Improving a Minibinder Against Ribonuclease HII

The target is ribonuclease HII from Borrelia hermsii: MICGIDEVGRGCIFGPVLSAAVIFKGNPNFLNELDDSKKLKKAKREYLSSLILENSYYAFAEVSNETIDKINIHHASLLAMQIAYEKLDINCDLVLVDGKFIPKIKAKKIQAIIKGDSIINEIKAASIIAKVQRDKLMDEYNKIYPLYALNKNKGYPTKEHKEAIKKHGISNLHRRSFKFI

The starting minibinder is: MSELYEWLKEFVDEEGEELIDDLEADTEEGLKEVFDVLKDISLKELKEMGFTDEELYEKVMDKIAKEYLKKQ

In silico complex, binder last:
């Protein structure tokens, strides 16, 4: 079995970094549709996410803004990927991780794949479901923290987001270690 | 071309497409917003790796932004 892992939300100033780990069940027939994953529109991404979740073993992990502030975003991202894999509770022959750095994962073989979300179907799938999951989380937080336009900026440091911080202050989910300007 | 240019170009290529979609950036103004966000993110990551030459960063990033906007 091959596991693909990716994270989303690394560059945001609000909320957690989120990782997904994905193992396909059998040979899904939608894999060719993943080749355009970087350019997917919201509706197509949500459609593909549904197919991936129905045809895969998967897990998500979040590492909070508070932990990001304590250990920095680099280590928090690696930790999120580690926890997502551990939640699967499946021993994989090969683990493929997007990027340059390998998280602390106990597997027979693990590789970091530069631009893996453009090359490796399991990583493309992880990228898609992680993105959909984190966007949903930002929509939910927008209801609780309505002053920051989280449903539009997804937690990124847009001009509008930074102006809202100047007007209203930061929330308890903002990453205090990040520069807002 | 410098190692900074290659690193930033790969960063923009990888992160820029996702941000364009997330921020629904379909105008020149929207694409400029995307690049302002990319600057905030990439400079933070570079500083975490020990990078200190912010003048060079600005020159290289401005070049990449101009190249990217011409393609769009």
């Amino acid at each position: 079995m091959i596991c693909g892992i990716d994270e989303v939300g690394r560059g945001c100033i609000f909320g957690p970094v989120l990782s997904a780990a994905v193992i396909f069940k059998g040979n899904p027939n939608f894999l060719n549709e993943l080749d355009d994953s970087k350019k997917l529109k919201k509706a197509k991404r949500e459609y593909l996410s549904s197919l991936i979740l129905e045809n895969s073993y998967y897990a998500f992990a979040e590492v909070s803004n508070e932990t990001i502030d304590k250990i920095n975003i680099h280590h928090a991202s690696l930790l999120a990927m580690q926890i997502a894999y551990e939640k699967l509770d499946i021993n994989c022959d090969l683990v493929l991780v997007d990027g340059k750095f390998i998280p602390k994962i106990k597997a027979k073989k693990i590789q970091a794949i530069i631009k893996g979300d453009s090359i490796i179907n399991e990583i493309k799938a992880a990228s898609i479901i992680a993105k959909v999951q984190r966007d949903k989380l930002m929509d939910e937080y927008n209801k609780i923290y309505p002053l920051y336009a989280l449903n539009k900026n997804k937690g990124y440091p847009t001009k509008e987001h930074k102006e809202a911080i100047k007007k209203h202050g930061i929330s308890n989910l903002h990453r205090r270690s990040f520069k807002f300007i | 071309m410098s190692e900074l240019y290659e690193w930033l170009k790969e960063f923009v290529d990888e992160e820029g497409e996702e941000l364009i979609d997330d921020l629904e950036a379909d105008t020149e103004e929207g694409l400029k917003e995307v690049f302002d966000v990319l600057k905030d993110i990439s400079l933070k990551e570079l500083k975490e790796m020990g990078f200190t030459d912010e003048e060079l960063y600005e020159k290289v990033m401005d070049k990449i932004a101009k190249e990217y906007l011409k393609k769009q």

Every structure and every effect on binding described here is computed rather than measured.

The first mutant makes two changes to the binder, L23Y and E33D. L23, in helix 1, rests against target N153 and T158, while E33, in helix 2, touches target T158 and hydrogen-bonds to the backbone of K159. Computed binding goes down, so the starting design remains the template, the best design so far and the basis of the next mutant. No reliable bound structure emerges. Tyrosine may be too bulky, or aspartate too short to reach the backbone.

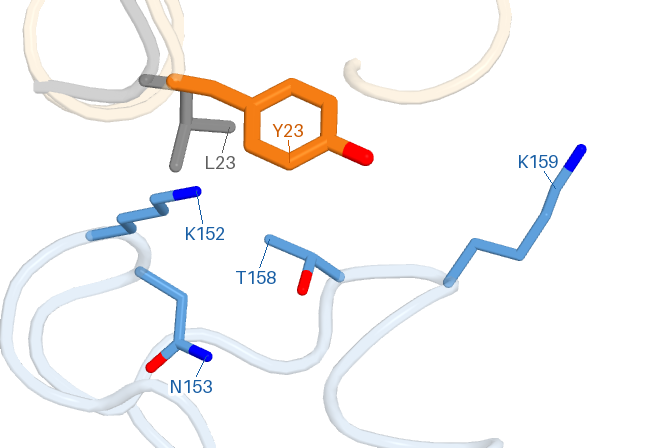
L23Y is shown near target K152, N153, T158 and K159, with the old side chain gray, the new one orange and target residues blue. These views use one predicted model apiece and draw its polar contacts as dashes; the discussion ignores those that don't recur across predictions.

K44Q and E45F alter helix 2, where K44 lies against target F178 and E45 forms a salt bridge with target R10. The mutant ranks higher and becomes the template. Q44 keeps the F178 contact, reaches target F180 and hydrogen-bonds to the backbone of K179, while F45 lies against target R10 and I73. Glutamine probably suits this lysine-bearing loop, and an aromatic ring can cover both arginine and isoleucine, but the two contributions cannot be separated.

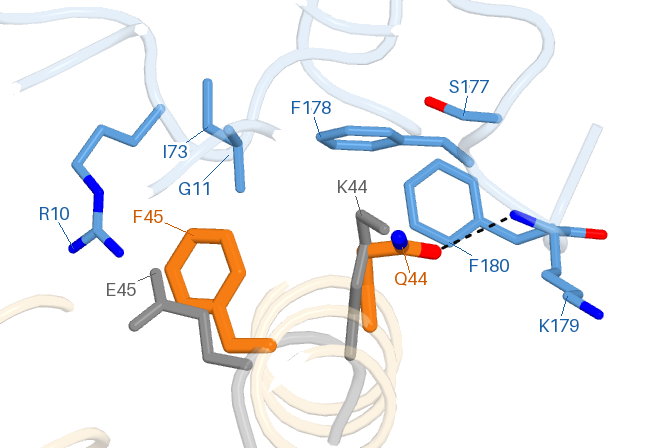
K44Q and E45F are shown with target R10, I73, F178, K179 and F180.

In D22E with L23H, the outgoing aspartate pairs with target K131, close to the like charge of D135, and the leucine touches target N153 and T158. This is expected to be a much weaker binder and is dropped. Its position on the target is uncertain. A longer acid may fit poorly, or histidine may be a poor substitute for leucine's nonpolar surface.

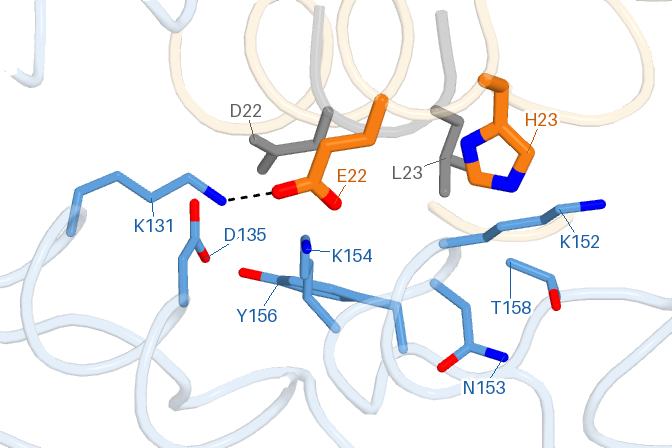
D22E and L23H are shown with target K131, D135, N153 and T158.

E18F and L19Q replace a glutamate with no steady target contact in this template and a leucine that leans on target Y156. Computed binding falls sharply, and the template stays. The complex cannot be modelled with confidence. A polar amide may pack badly on the tyrosine, although the new phenylalanine could also be responsible.

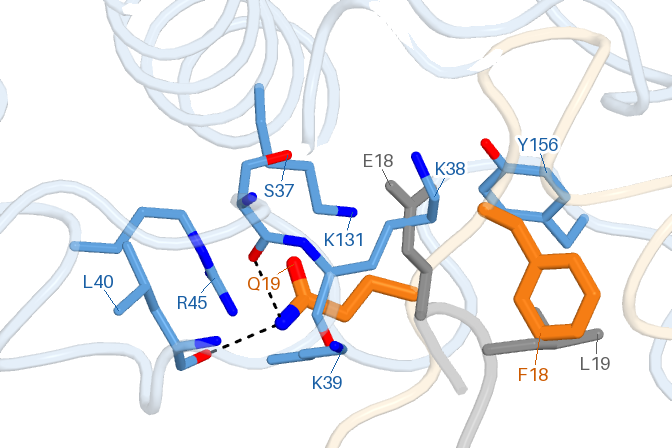
E18F and L19Q are shown with target K38, R45, K131 and Y156.

The next mutant combines E18Y, I41E and E48K. E18 has no steady partner, I41 nestles against target G11, Y156 and P157, and E48 grazes target N72, I73, H74 and F178. It ranks far lower and is discarded. No dependable placement is found. Burying a charge in the isoleucine's niche is a plausible cause, but the other changes may contribute.

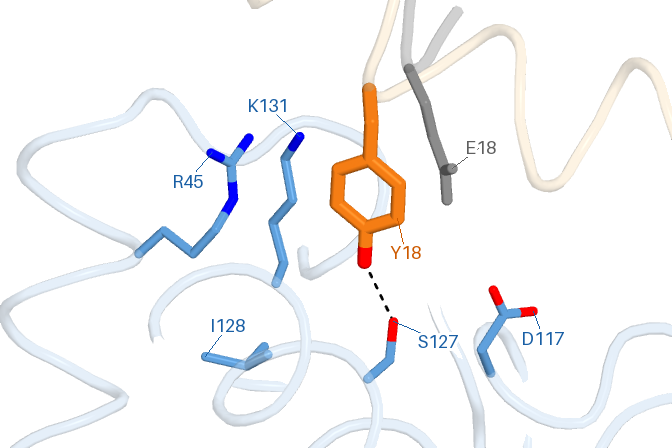
E18Y is shown with target R45, D117, S127, I128 and K131.

D21N and E48Q turn two acids into amides. D21 forms a salt bridge with target R45, and E48 only brushes the target. Computed binding is essentially unchanged, and neither change is kept. N21 hydrogen-bonds to the backbone of target K38 and L40, and Q48 stays peripheral. Binder D22 picks up target R45, while binder K47 approaches the like charge of target K179, so gains and losses may cancel.

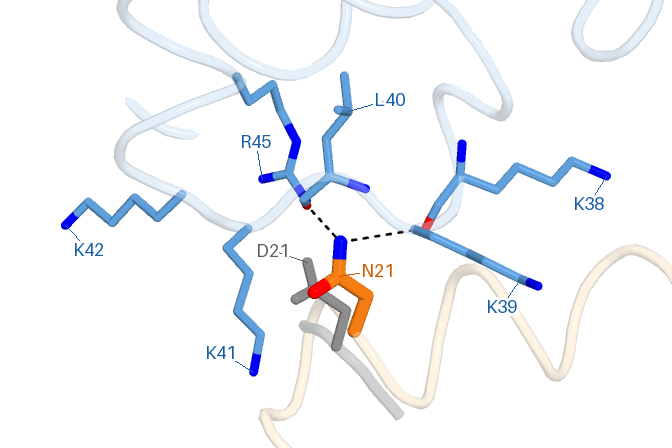
D21N is shown with target K38, L40 and R45.

E17R and E33R reverse two charges. E17 skims target K38 and K39, whereas E33 holds target T158 and the K159 backbone. The mutant ranks lower and is set aside. R17 remains marginal, but R33 has no lasting contact. The lost hydrogen bond is a likely cost, and added positive charge near target lysines may be another.

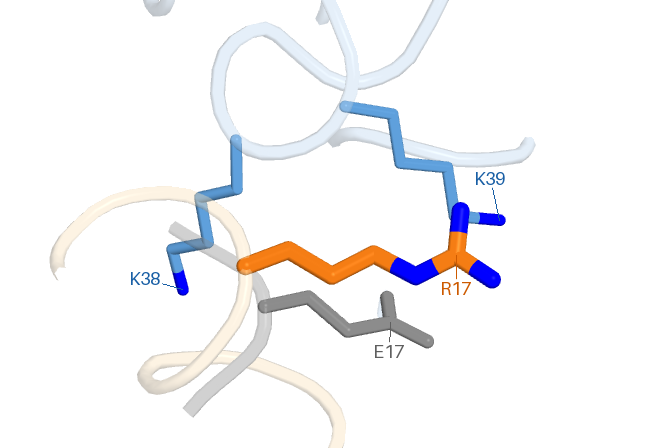
E17R is shown beside target K38 and K39.

D22N, E33L and Q44D together alter the salt bridge to target K131, the hydrogen bond to target K159 and the contacts with target F178, K179 and F180. A much weaker binder is predicted, so the template stands. There is no trustworthy structure to inspect, but the chemistry suggests several losses: asparagine lacks the charge, leucine's side chain cannot hydrogen-bond, and aspartate lacks glutamine's reach and donor group.

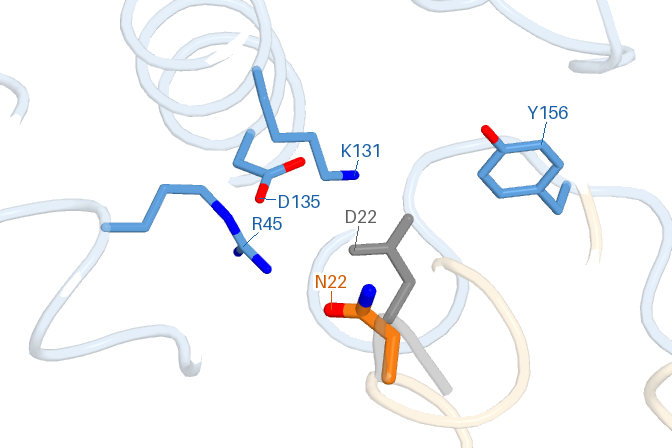
D22N, laid onto the template's pose, is shown with target R45, K131, D135 and Y156.

L19V and D21Q change the leucine on target Y156 and the aspartate paired with target R45. Computed binding goes up, and both changes enter the template. V19 still touches Y156, while Q21 lies along R45 and hydrogen-bonds to the backbone of target S37, K38 and L40. Y156 also gains a hydrogen bond from binder D22 and contact with binder L23. Glutamine may reach the loop better than asparagine did, and the smaller valine may let the helix settle around the tyrosine.

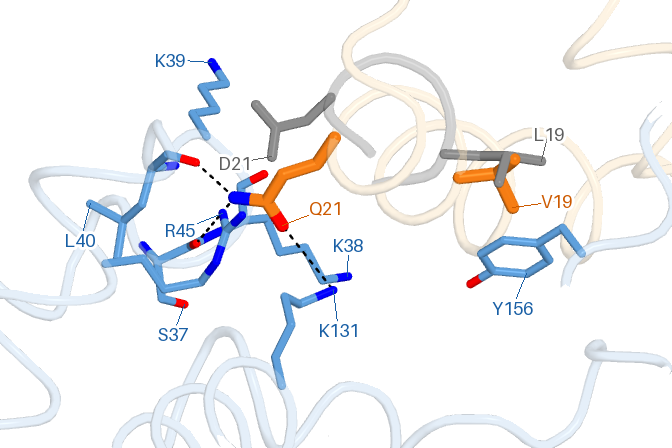
L19V and D21Q are shown with target S37, K38, L40, R45 and Y156.

K59E and K63E reverse two charges in helix 3, where neither lysine has a steady target contact. The mutant ranks about the same and is not adopted. The glutamates also make no lasting contact, which probably explains the result. A salt bridge appears between binder E17 and target K38, without evident benefit.

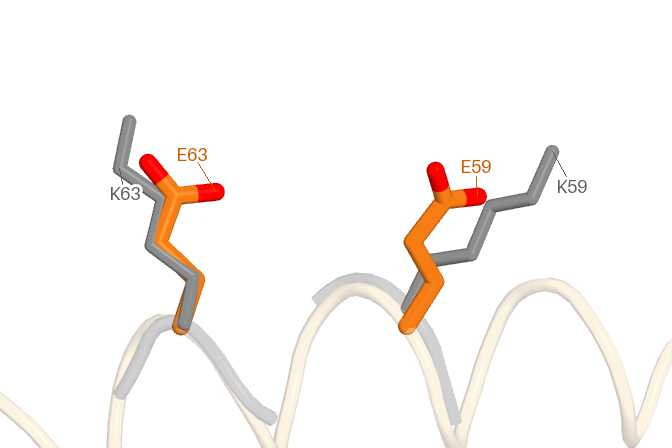
K59E and K63E are shown, with no target residue close enough to draw.

D40A removes an acid paired with target K162, and Y57H alters a helix 3 residue outside the interface. Computed binding holds level, and the template is retained. A40 now touches target P157, and binder E14 loses its salt bridge to target K115. Either these charge pairs contribute little or the new packing compensates.

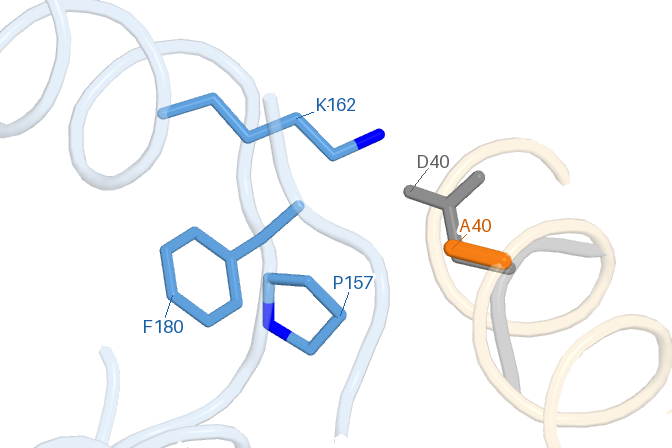
D40A is shown with target P157, K162 and F180.

Y57H is next paired with E17A, which trims a glutamate that just grazes target K38. The ranking hardly moves, and the pair is not kept. A17 remains at the fringe. Binder E14 and E18 lose their salt bridges to target K115 and K131, and binder E33 no longer rests on target T158, suggesting that these contacts are dispensable here.

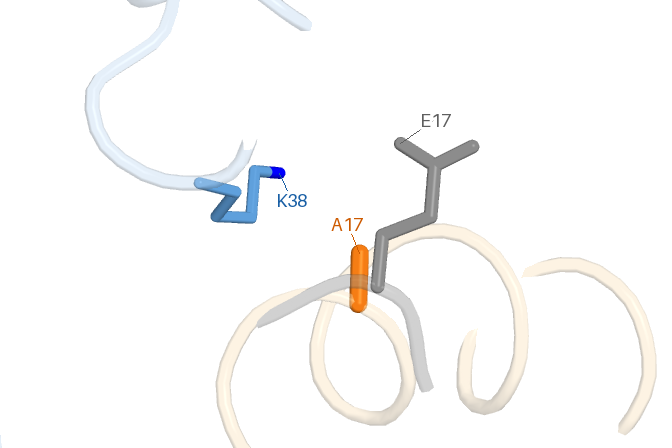
E17A is shown beside target K38.

Combining E17A, D40A and Y57H alters the glancing contact with target K38, the salt bridge with target K162 and the uninvolved tyrosine at once. Binding is expected to be similar, leaving the template as it is. A17 still grazes K38, A40 meets target P157, and binder E18 parts from target K131. These changes seem as well tolerated together as in pairs.

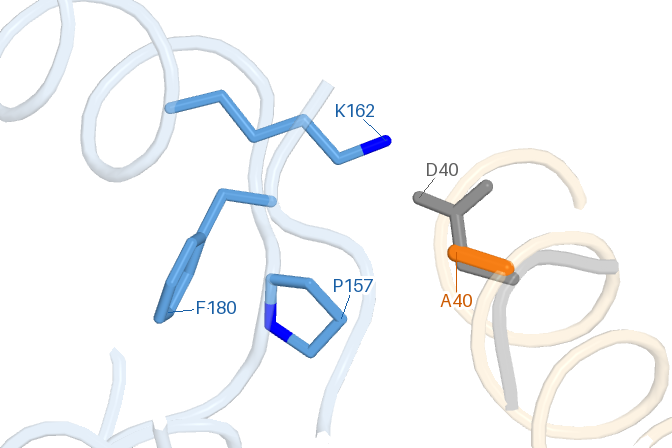
D40A is shown in this triple mutant with target P157, K162 and F180.

Another mutant joins E17A, beside target K38, to M1Q and D62E, at positions with no steady target contact. It is expected to be a stronger binder, and all three changes pass into the template. None of the new residues engages the target consistently, so the contacts do not explain the gain.

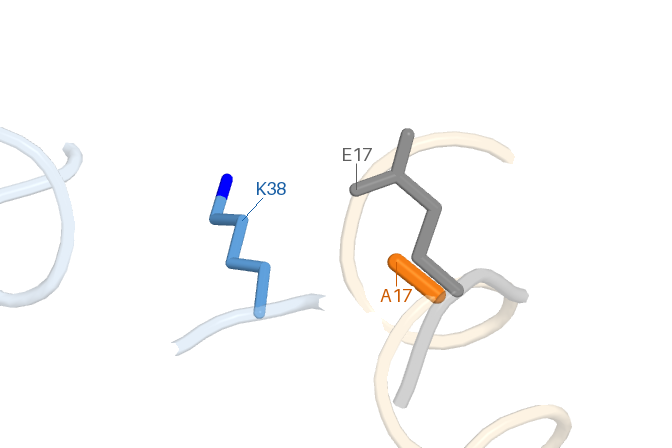
E17A is shown in this mutant near target K38.

V19A shortens the side chain on target Y156, and E24R replaces a loop glutamate that brushes target K42. Computed binding drops steeply, and both are rejected. A19 still touches Y156, and R24 finds no partner. Binder Q21 loses its hydrogen bond to target S37, binder E14 leaves target K115 and nears D98, and binder E15 contacts target R10 but also nears E7. Alanine may be too small to seat helix 1, letting acids drift toward acids, though the charge reversal could also matter.

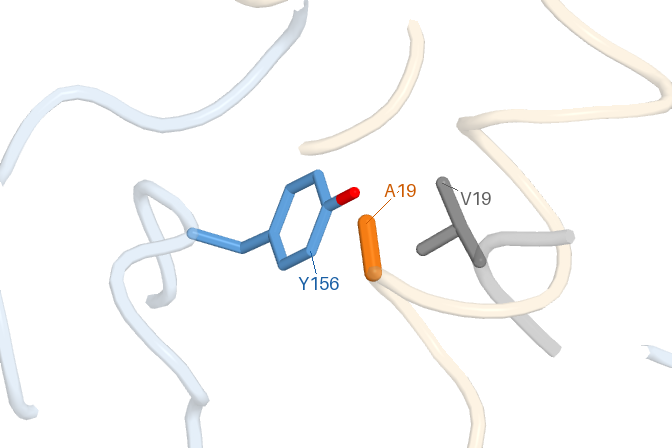
V19A is shown against target Y156.

E15Y and F45D both concern target R10, which pairs with binder E15 and, along with target I73, supports binder F45. The mutant ranks far lower and is dropped. Y15 only grazes R10, while D45 forms a salt bridge with it but leaves I73 uncovered. Binder E14 also loses target K38 and K115. A charge pair at position 45 seems a poor exchange for aromatic packing, although E15Y may share the cost.

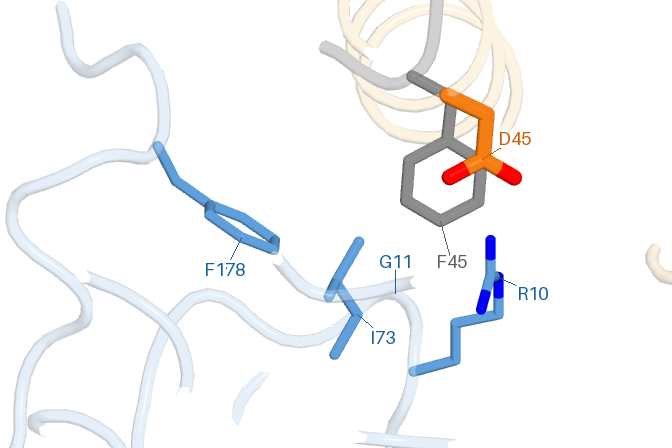
F45D is shown with target R10, G11, I73 and F178.

E15Q and E18Q neutralize the acids paired with target R10 and K131, respectively. Computed binding stays about level, and the template is unchanged. Q15 has no lasting contact, and Q18 lies against target K38. Both salt bridges appear expendable, perhaps because they are exposed to water, or because binder D22 no longer sits close to the like charge of target D135.

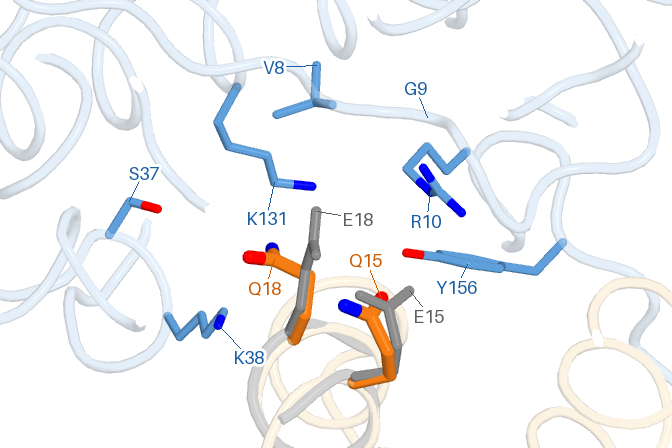
E15Q and E18Q are shown with target R10, K38, K131 and Y156.

E24Y, Q44V and F45D come together next. E24 skims target K42, Q44 touches target F178 and hydrogen-bonds to the backbone of S177 and K179, and F45 covers target R10 and I73. The mutant is expected to be a far weaker binder and is not kept. No convincing complex is obtained. Valine cannot make glutamine's side-chain hydrogen bonds and aspartate lacks the ring, so this end of helix 2 probably loses its hold.

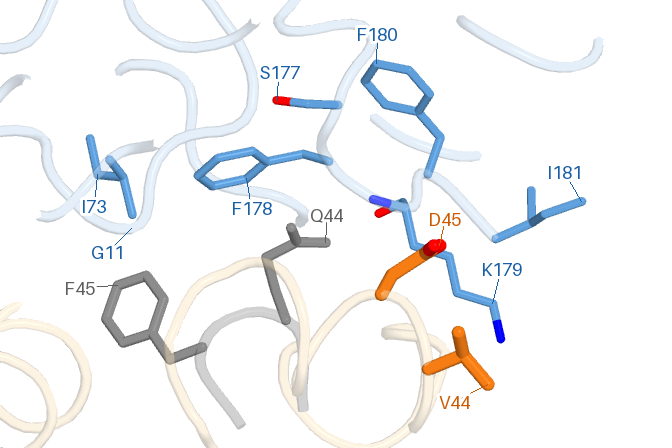
Q44V and F45D, laid onto the template's pose, are shown with target I73, S177, F178 and K179.

The best design carries M1Q, E17A, L19V, D21Q, K44Q, E45F and D62E. It ranks far above the start, and its interface is predicted with confidence. Its sequence is: QSELYEWLKEFVDEEGAEVIQDLEADTEEGLKEVFDVLKDISLQFLKEMGFTDEELYEKVMEKIAKEYLKKQ

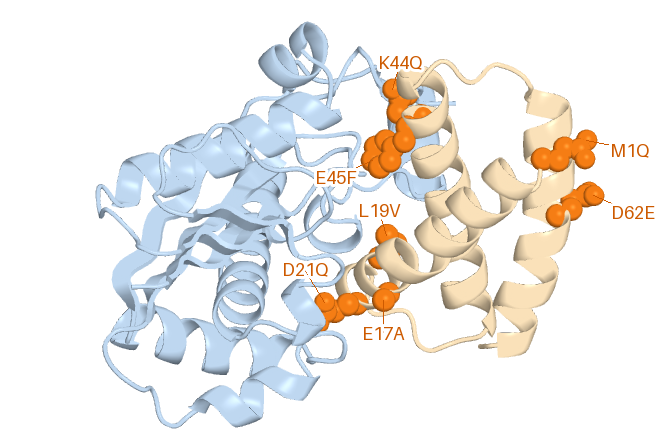
The whole final complex is shown with the target pale blue, the binder pale orange and the changed side chains as orange spheres.

The predictions favor a binder that covers target Y156 and its neighbors with medium-sized nonpolar side chains, here V19, L23, V37 and I41, and lays an aromatic ring at position 45 across target R10 and I73. Around these, they favor long polar side chains that reach the target's backbone: Q21 for S37 and L40, E33 for K159, and Q44 for S177 and K179. Binder D22, which links target K131 and Y156, also appears worth keeping. The salt bridges from binder E15, E18 and D40 seem optional, and the positions tried in helix 3 tolerate change.

Mutants rank lower when they carry polar or larger residues at 23, glutamine or alanine at 19, acids at 41, 44 or 45 in place of the favored residues, or the replacements tried for D22 and E33. Because every mutant combines changes, each of these preferences is an inference about predicted binding.